# Substitutions in an antibody against a BsuPI domain

The surface covered by the antibody combined several β-strands with neighbouring loops and carried both charged and nonpolar side chains. It belonged to the intracellular proteinase inhibitor BsuPI domain-containing protein from Bacillaceae. All structures and binding outcomes here were computed, and none came from an assay.

Target sequence: MGLEAKLTYSESGPDSVMLHFVVENNSDASEMVTFRSGQRYDYILYRDGVRIEQFSEGKMFTMIYEEIMVEPGQELSFDIPLKDLQPGRHKVIVWLADSAWPGVRDRLEFDI

Starting antibody Fv: VH: QITLKESGPTLVKPTQTLTLTCTVSGFSLTDNNVHWIRQPPGKALEWLGVIFYNGKTNYNAAFMSRLTITKDNSKNQVVLTMNNMDPVDTATYYCARDINFLFDFDYWGQGTLVTVSS VL: DIQMTQSPSSLSASVGDRVTITCKASQDIFFLVAWYQQKPGKAPKLLIYDADTRFTGVPDRFSGSGYGTDFTFTISSLQPEDIATYFCQQISSSSTTFGQGTKLEIK

Predicted starting complex, target first:
């Protein structure tokens, strides 16, 4: 109920994938998403069980506060490039950059 | 070094208002959520509510009519106020931080036992 | 409200045994489960999150698995210091609830 996340991916090269992170309002009510900066999502990437990186680490985001009303049946969609991947079993978990929605996260695994 | 510590009265009479303070160190309240969770003796943990980085709150529906969580970012303090205490509210009260706003609680205070009795 | 039902409520095992604890959610919660260890008189410690990911510094003998409604927590070789109550936590869209706990004792 409420906002729900789905994560899929497509191959974008021999060492790269494009993640497709979709947040859908599956309820009958409008839901508010609040972004405190230009950051829309975050992720952690693992390879063979070892943490490789977190998207937000070392990044600077605009200081623009934004509230977005997501109507019933509407989606927010984000394309997230992962490039220069090393061979191995990868796992990525992606979540919405709105702390009021802790359950709006999804994960997937893929091989390079 | 990340710490959280609960402080306040250990004995409260029925119908009185409980006020507990969580003092945090090693992280900023403007960049983190803080939760209140309680555990009645020998029973399961109960999530009470959260105050988000931006000052908004969300409460467990079972407690929302008598529960208020506030904070002072500059004092590193989060305050739980719970009205109309009853002996069934006897519990150890914890404050805790979540990981990346995801409600997985990586750091907890040591807890404070609050006994509600006449 | 999403209910988390743990089983067993208590168990007794010997050092070196494999221990398995389960949680069942009243509705689909995908992989959004955490597991905690709580020793008497102490605050809980996070062991596993996202059903199967070990928190930093947690020994390899602790593991988790599951998706949907059925989740499993395993200690592969029980150690004396593992005497504790273990419990699961569900995280849905905007809320959280805890299982009632499993008290683990060493024979």
């Amino acid at each position: 109920m409420g906002l729900e996340a789905k994560l899929t991916y497509s191959e974008s090269g021999p060492d790269s994938v494009m993640l497709h992170f979709v947040v859908e309002n599956n309820s009958d009510a409008s839901e508010m998403v609040t972004f405190r900066s230009g950051q829309r999502y975050d992720y952690i990437l693992y390879r063979d069980g070892v943490r490789i990186e977190q998207f937000s680490e070392g990044k600077m985001f605009t200081m623009i506060y934004e509230e977005i009303m997501v109507e019933p049946g509407q989606e927010l969609s984000f394309d997230i490039p992962l490039k220069d991947l090393q061979p191995g079993r990868h796992k990525v978990i992606v979540w919405l950059a709105d702390s009021a929605w802790p359950g709006v996260r999804d994960r997937l695994e893929f091989d390079i | 070094q990340i710490t959280l510590k609960e402080s306040g009265p250990t004995l409260v009479k029925p119908t009185q208002t409980l006020t507990l303070t969580c003092t945090v160190s090693g992280f900023s309240l403007t960049d983190n959520n803080v939760h209140w969770i309680r555990q009645p003796p020998g029973k399961a943990l109960e999530w009470l509510g959260v105050i988000f980085y931006n000052g908004k709150t969300n409460y467990n529906a079972a407690f929302m009519s008598r529960l208020t969580i506030t904070k002072d970012n500059s004092k590193n303090q989060v305050v739980l106020t719970m009205n109309n205490m009853d002996p069934v509210d006897t519990a150890t009260y914890y404050c805790a931080r979540d990981i990346n706003f995801l409600f997985d609680f990586d750091y907890w205070g040591q807890g404070t036992l609050v006994t509600v009795s006449s | 409200d999403i209910q988390m039902t743990q089983s067993p409520s208590s168990l007794s095992a010997s050092v070196g045994d494999r221990v398995t604890i389960t949680c069942k959610a009243s509705q689909d919660i995908f992989f959004l489960v955490a597991w905690y260890q709580q020793k008497p008189g102490k605050a809980p410690k996070l062991l596993i999150y996202d059903a199967d990911t070990r928190f930093t510094g947690v020994p390899d003998r602790f593991s988790g698995s599951g998706y949907g409604t059925d989740f499993t927590f395993t200690i592969s070789s029980l150690q004396p210091e593992d005497i504790a109550t273990y419990f699961c936590q569900q995280i849905s869209s905007s809320s959280t609830t805890f299982g009632q706990g499993t008290k683990l004792e060493i024979k």

HC and LC mark the antibody's heavy and light chains, each numbered sequentially. Every trial was built on the template, the best design up to that point, and compared with it.

## Trial 1: HC Asp104 to Trp

The starting design could not be placed reliably on the target, so the partners of HC Asp104, in CDR-H3, were unknown. What Trp did, basically, was reduce predicted binding. The variant's placement was also uncertain, leaving the loss unexplained.

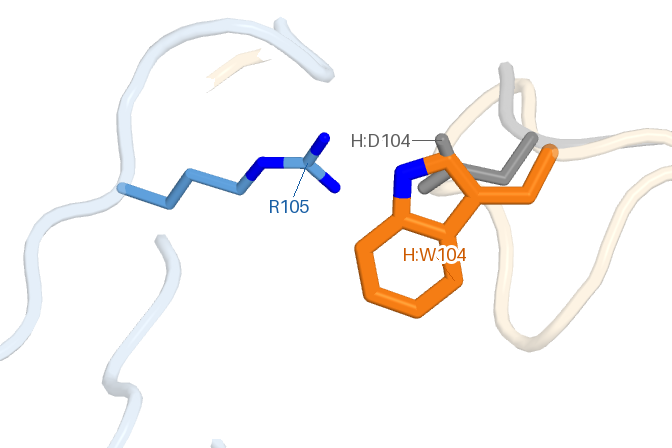
HC Asp104 to Trp near target Arg105, with the old side chain gray, the new one orange and the target blue. The close-ups each come from a single predicted structure, whose polar contacts are dashed; some don't hold up in repeat predictions, and the text doesn't count them.

## Trial 2: HC Tyr53 to Ala

This substitution removed a CDR-H2 ring with no established contacts. The variant's affinity was estimated to be close to the template's. Ala only grazed target Arg36, and Tyr was retained.

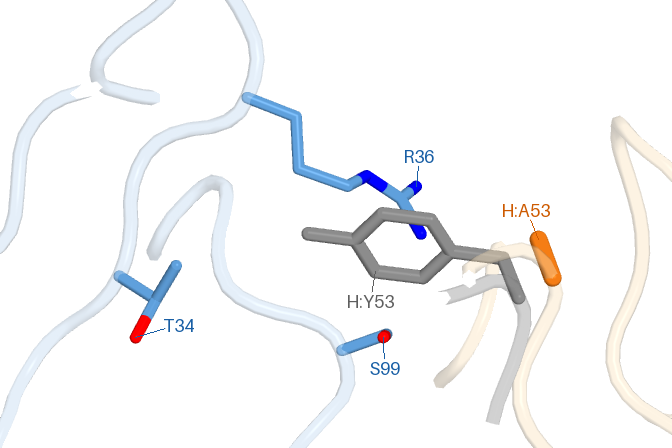
HC Tyr53 to Ala, with target Thr34, Arg36 and Ser99.

## Trial 3: LC Phe31 to Glu

An acid replaced LC Phe31 in CDR-L1, whose partners were undetermined. Predicted affinity after the substitution: reduced. No dependable binding geometry emerged to show why.

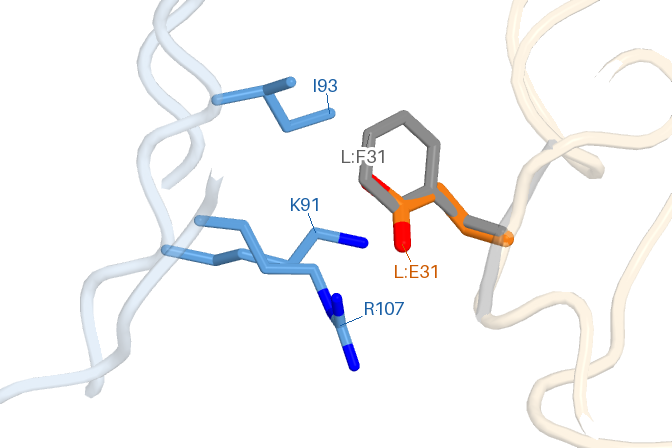
LC Phe31 to Glu, with the old binder overlaid on the new pose beside target Lys91, Ile93 and Arg107.

## Trial 4: LC Ser93 to Trp and LC Ser94 to Val

Here two CDR-L3 serines with unknown contacts gave way to larger, nonpolar residues. Modelled binding was diminished. The complex remained uncertain, and neither substitution could be blamed alone.

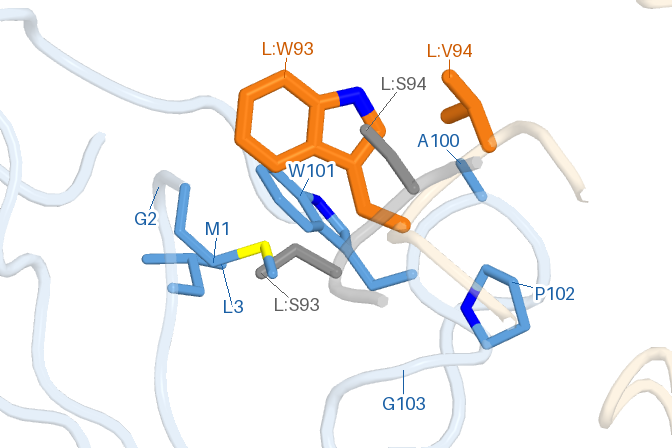
LC Ser93 to Trp and LC Ser94 to Val, with target Met1, Leu3, Trp101 and Gly103.

## Trial 5: LC Phe30 to Lys and LC Leu32 to Tyr

Neither original CDR-L1 residue had assignable partners. The pair's effect was to weaken predicted binding. Without a trustworthy complex, no structural reason could be given.

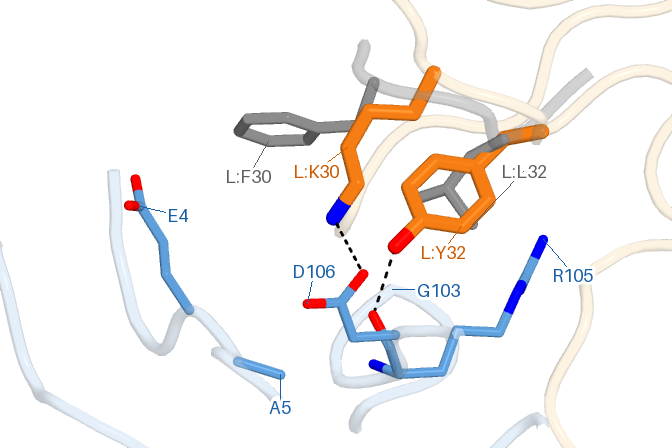
LC Phe30 to Lys and LC Leu32 to Tyr, with target Ala5, Gly103, Arg105 and Asp106.

## Trial 6: HC Tyr53 to Trp and LC Asp50 to Glu

These substitutions enlarged a CDR-H2 ring and lengthened a CDR-L2 acid, both with unresolved contacts. Affinity was estimated to be near the template's. Placement stayed doubtful, and neither was kept.

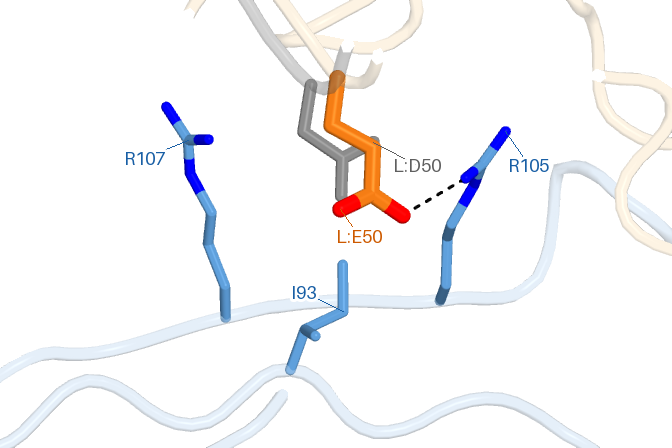
LC Asp50 to Glu, with target Ile93, Arg105 and Arg107.

## Trial 7: HC Leu102 to Ile

At this CDR-H3 position, whose contacts were unknown, Ile moved the side-chain branch nearer the backbone. Computed affinity afterwards: reduced. Since the residues are isomers, shape probably mattered, though no reliable pose showed how.

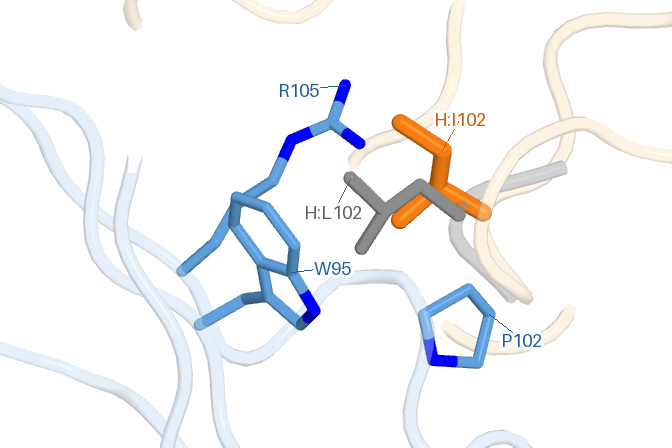
HC Leu102 to Ile, with target Trp95, Pro102 and Arg105.

## Trial 8: HC Phe103 to Trp

Here Trp was examined in place of a CDR-H3 Phe with no defined partners. Predicted binding was greatly enhanced, and the variant became the template.

The antibody now had a credible pose, in which HC Trp103 lay against target Pro102 and hydrogen-bonded to the backbone of target Ser99. Both aromatic residues can stack on proline, but only Trp has a ring NH to offer a carbonyl. That combination probably anchored the loop.

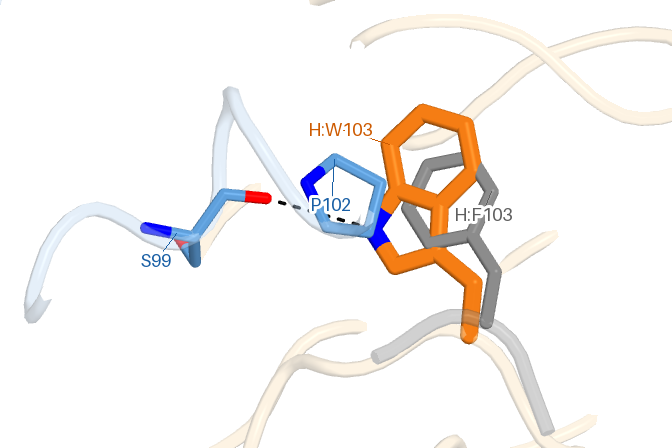
HC Phe103 to Trp, with target Ser99 and Pro102.

## Trial 9: HC Asp31 to Ser and LC Leu32 to Phe

HC Asp31, in CDR-H1, formed a salt bridge with target Arg36, while LC Leu32 rested on target Gly103 and Arg105. The pair essentially left predicted binding as it was, and was not kept.

Ser held target Arg36 through a backbone hydrogen bond, and Phe preserved the Leu contacts. Gains and losses elsewhere may have balanced.

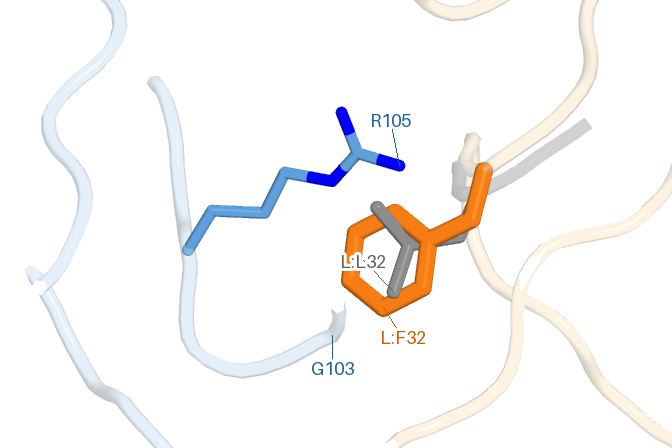
LC Leu32 to Phe, with target Gly103 and Arg105.

## Trial 10: HC Phe101 to Asp

HC Phe101, in CDR-H3, leaned on target Ser99. The Asp variant's affinity was estimated to be far higher, making it the new template.

Asp still touched target Ser99 and added a salt bridge to target Arg36. HC Asp31 traded its own bridge to that arginine for a backbone hydrogen bond. An acid apparently suited this polar, positive spot much better than a hydrophobic ring.

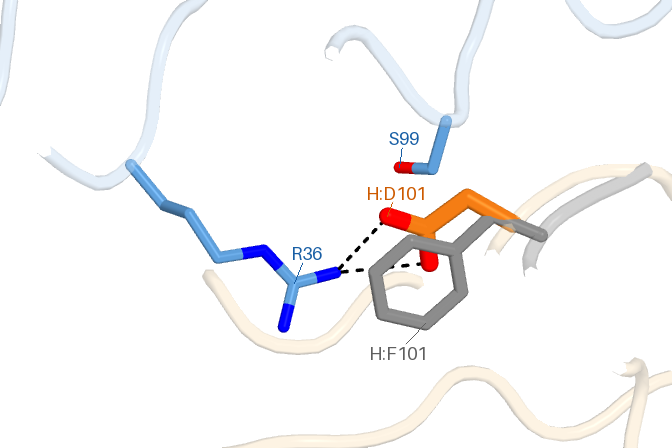
HC Phe101 to Asp, with target Arg36 and Ser99.

## Trial 11: HC Asp104 to Ile and LC Ser93 to Glu

HC Asp104 made a salt bridge with target Arg105, and LC Ser93 touched target Trp101. Predicted affinity after both substitutions: about the same, so the template stood.

Ile found no lasting partner. Glu kept the contact with target Trp101 and reached target Met1, hydrogen-bonding to its backbone. This may have offset the lost bridge, or the bridge may have contributed little.

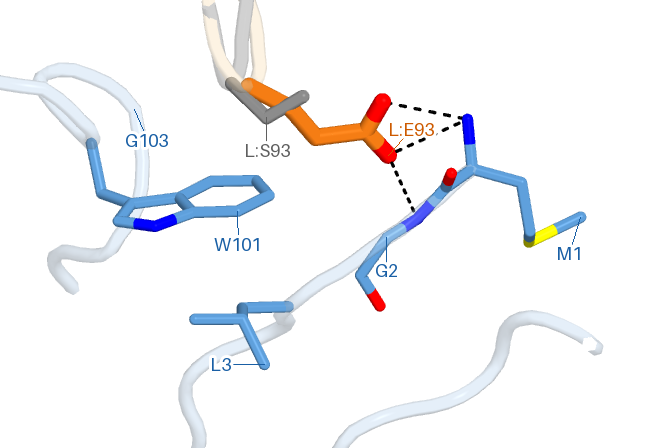
LC Ser93 to Glu, with target Met1, Leu3 and Trp101.

## Trial 12: LC Phe31 to Asp

Here Asp replaced a ring that lay across target Ile93, Arg105, Asp106 and Arg107. Modelled binding was sharply diminished.

Asp contacted only target Arg107, forming a salt bridge. The charge pair seemingly could not repay the loss of broad packing, consistent with the earlier result for Glu.

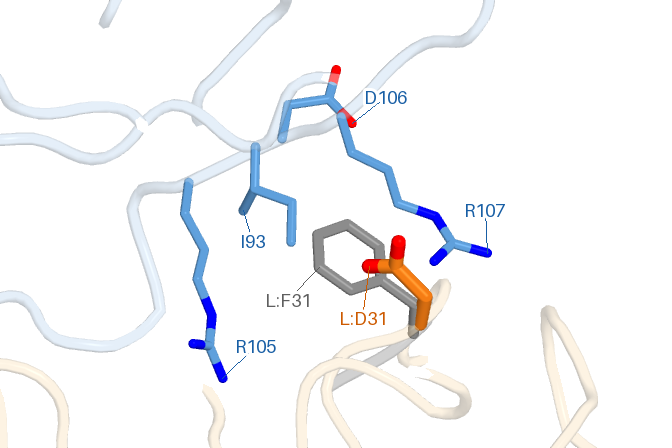
LC Phe31 to Asp, with target Ile93, Arg105, Asp106 and Arg107.

## Trial 13: HC Asp104 to Glu and LC Phe30 to Lys

HC Asp104 paired with target Arg105, whereas LC Phe30 had no persistent contact. What the substitutions did was boost predicted binding, and both entered the template.

Glu preserved the salt bridge. Lys formed another with target Asp106 and hydrogen-bonded to the backbones of target Ala5 and Arg105. Those additions offered a plausible reason, but neither substitution was tested alone, and the same Lys had fared worse alongside LC Tyr32 in the starting design.

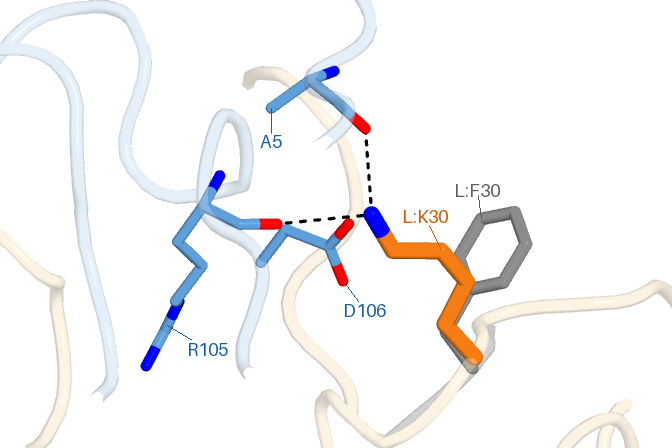
LC Phe30 to Lys, with target Ala5, Arg105 and Asp106.

## Trial 14: HC Asn58 to Tyr and LC Leu32 to Trp

HC Asn58, in CDR-H2, brushed target Ala100, and LC Leu32 sat against target Gly103 and Arg105. The variant's affinity was estimated to be far below the template's.

Tyr made no stable contact. Trp lay on target Ile93, Arg105 and Asp106, while LC Lys30 lost its salt bridge and HC Leu102 its backbone hydrogen bond. Crowding by the indole was a likely cause, though it was not isolated.

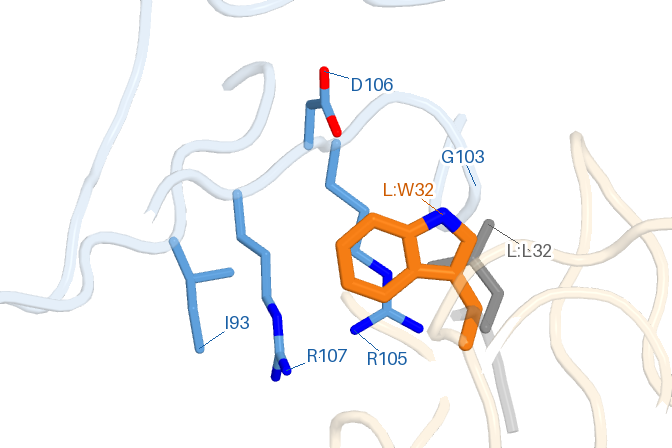
LC Leu32 to Trp, with target Ile93, Gly103, Arg105 and Asp106.

## Trial 15: LC Leu32 to Glu

Glu replaced the same Leu beside target Gly103 and Arg105. Expected affinity after this substitution: reduced.

Glu touched both residues but formed no salt bridge with the arginine, and LC Lys30 lost its bridge to target Asp106. Burying an unpaired charge was probably costly.

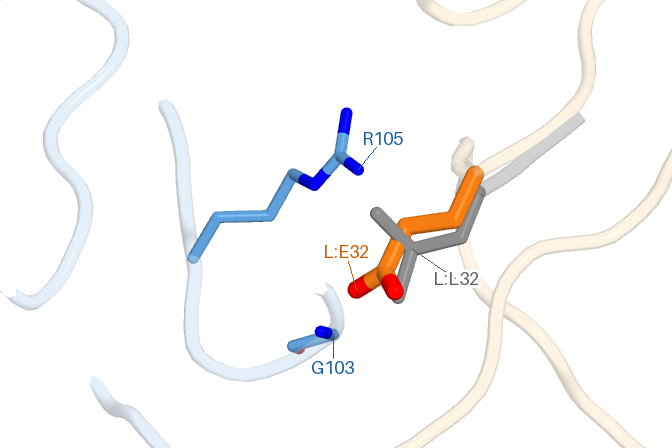
LC Leu32 to Glu, with target Gly103 and Arg105.

## Trial 16: HC Leu102 to Val

HC Leu102 nestled among target Trp95, Pro102 and Arg105, with a backbone hydrogen bond to the last. When Val was examined here, predicted binding was diminished.

Val lost that bond and no longer reached target Pro102. Together with the Ile result, this suggested a poor fit for β-branched side chains.

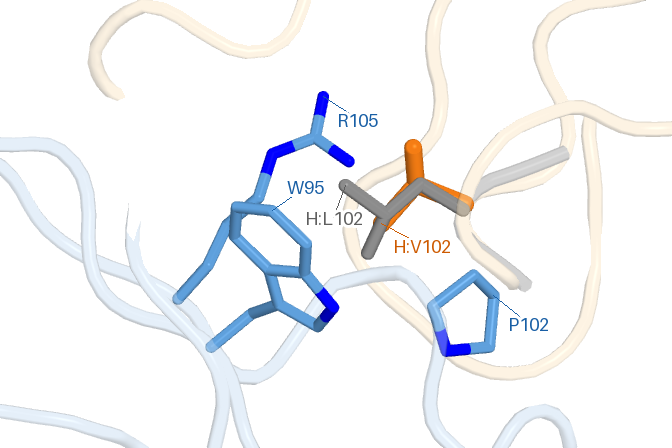
HC Leu102 to Val, with target Trp95, Pro102 and Arg105.

## Trial 17: HC Glu104 to Tyr and LC Ile91 to Met

HC Glu104 bridged to target Arg105, and LC Ile91, in CDR-L3, pressed on target Pro102. What the pair did was lower computed binding.

Tyr touched and hydrogen-bonded to the arginine without pairing its charge, while Met only skimmed the target. Backbone hydrogen bonds from HC Leu102 and LC Ser92 also disappeared. Either substitution could have loosened the fit.

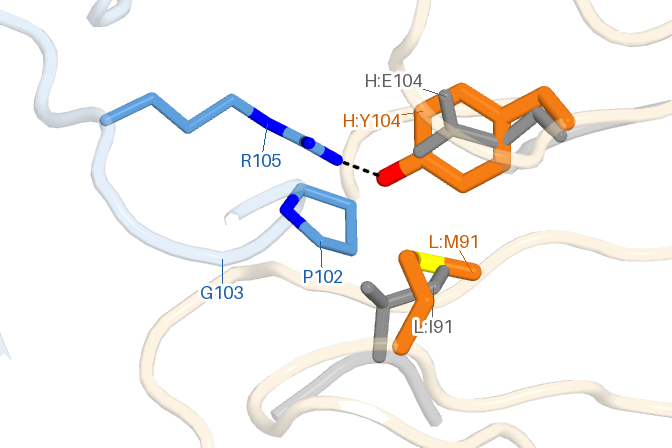
HC Glu104 to Tyr and LC Ile91 to Met, with target Pro102, Gly103 and Arg105.

## Trial 18: LC Tyr49 to Phe

Framework residue LC Tyr49 hydrogen-bonded to target Tyr46. The Phe variant's affinity was estimated to be close to the template's, and Tyr stayed.

Lacking the hydroxyl, Phe made only glancing contact with target Tyr46 and Ile93, so the bond seemed to contribute little.

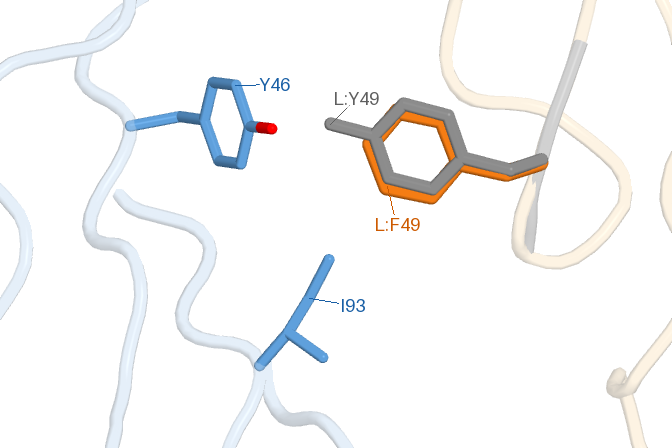
LC Tyr49 to Phe, with target Tyr46 and Ile93.

## The final design

The best design carried HC Phe101 to Asp, HC Phe103 to Trp, HC Asp104 to Glu and LC Phe30 to Lys. It was predicted to bind far better than the start, through a confidently modelled interface.

Final sequence: VH: QITLKESGPTLVKPTQTLTLTCTVSGFSLTDNNVHWIRQPPGKALEWLGVIFYNGKTNYNAAFMSRLTITKDNSKNQVVLTMNNMDPVDTATYYCARDINDLWEFDYWGQGTLVTVSS VL: DIQMTQSPSSLSASVGDRVTITCKASQDIKFLVAWYQQKPGKAPKLLIYDADTRFTGVPDRFSGSGYGTDFTFTISSLQPEDIATYFCQQISSSSTTFGQGTKLEIK

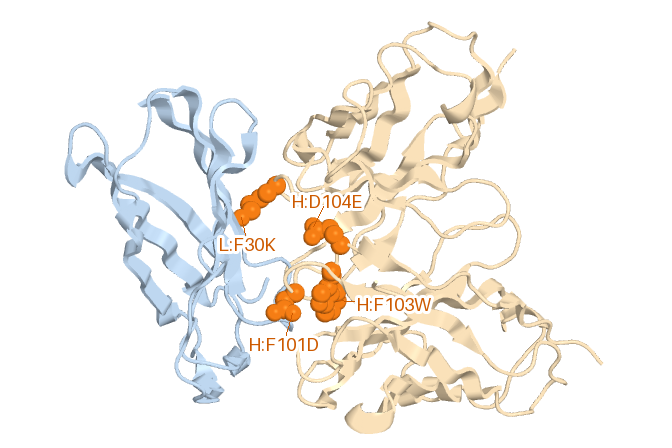
The final complex, with the target pale blue, the binder pale orange and side chains that differ from the start as orange spheres.

## What the target wanted from a binder

The predictions favored a CDR-H3 that combined close packing with well-placed acids. HC Trp103 supplied a ring for target Pro102 and a donor for the target Ser99 backbone, HC Asp101 paired with target Arg36, and HC Leu102 fitted among target Trp95, Pro102 and Arg105. HC Glu104 and LC Lys30 were favored together, complementing target Arg105 and Asp106.

In CDR-L1, the predictions preferred the broad ring of LC Phe31 and a moderately sized nonpolar residue at LC 32, with Phe tolerated in one pairing. They disfavored acids at either position, β-branching at HC 102 and, less certainly, Tyr or Trp at LC 32. A nearby target arginine was not reason enough to add an acid: predicted binding improved where the acid gained a salt bridge while preserving packing, and fell where it displaced broad contact or remained unpaired.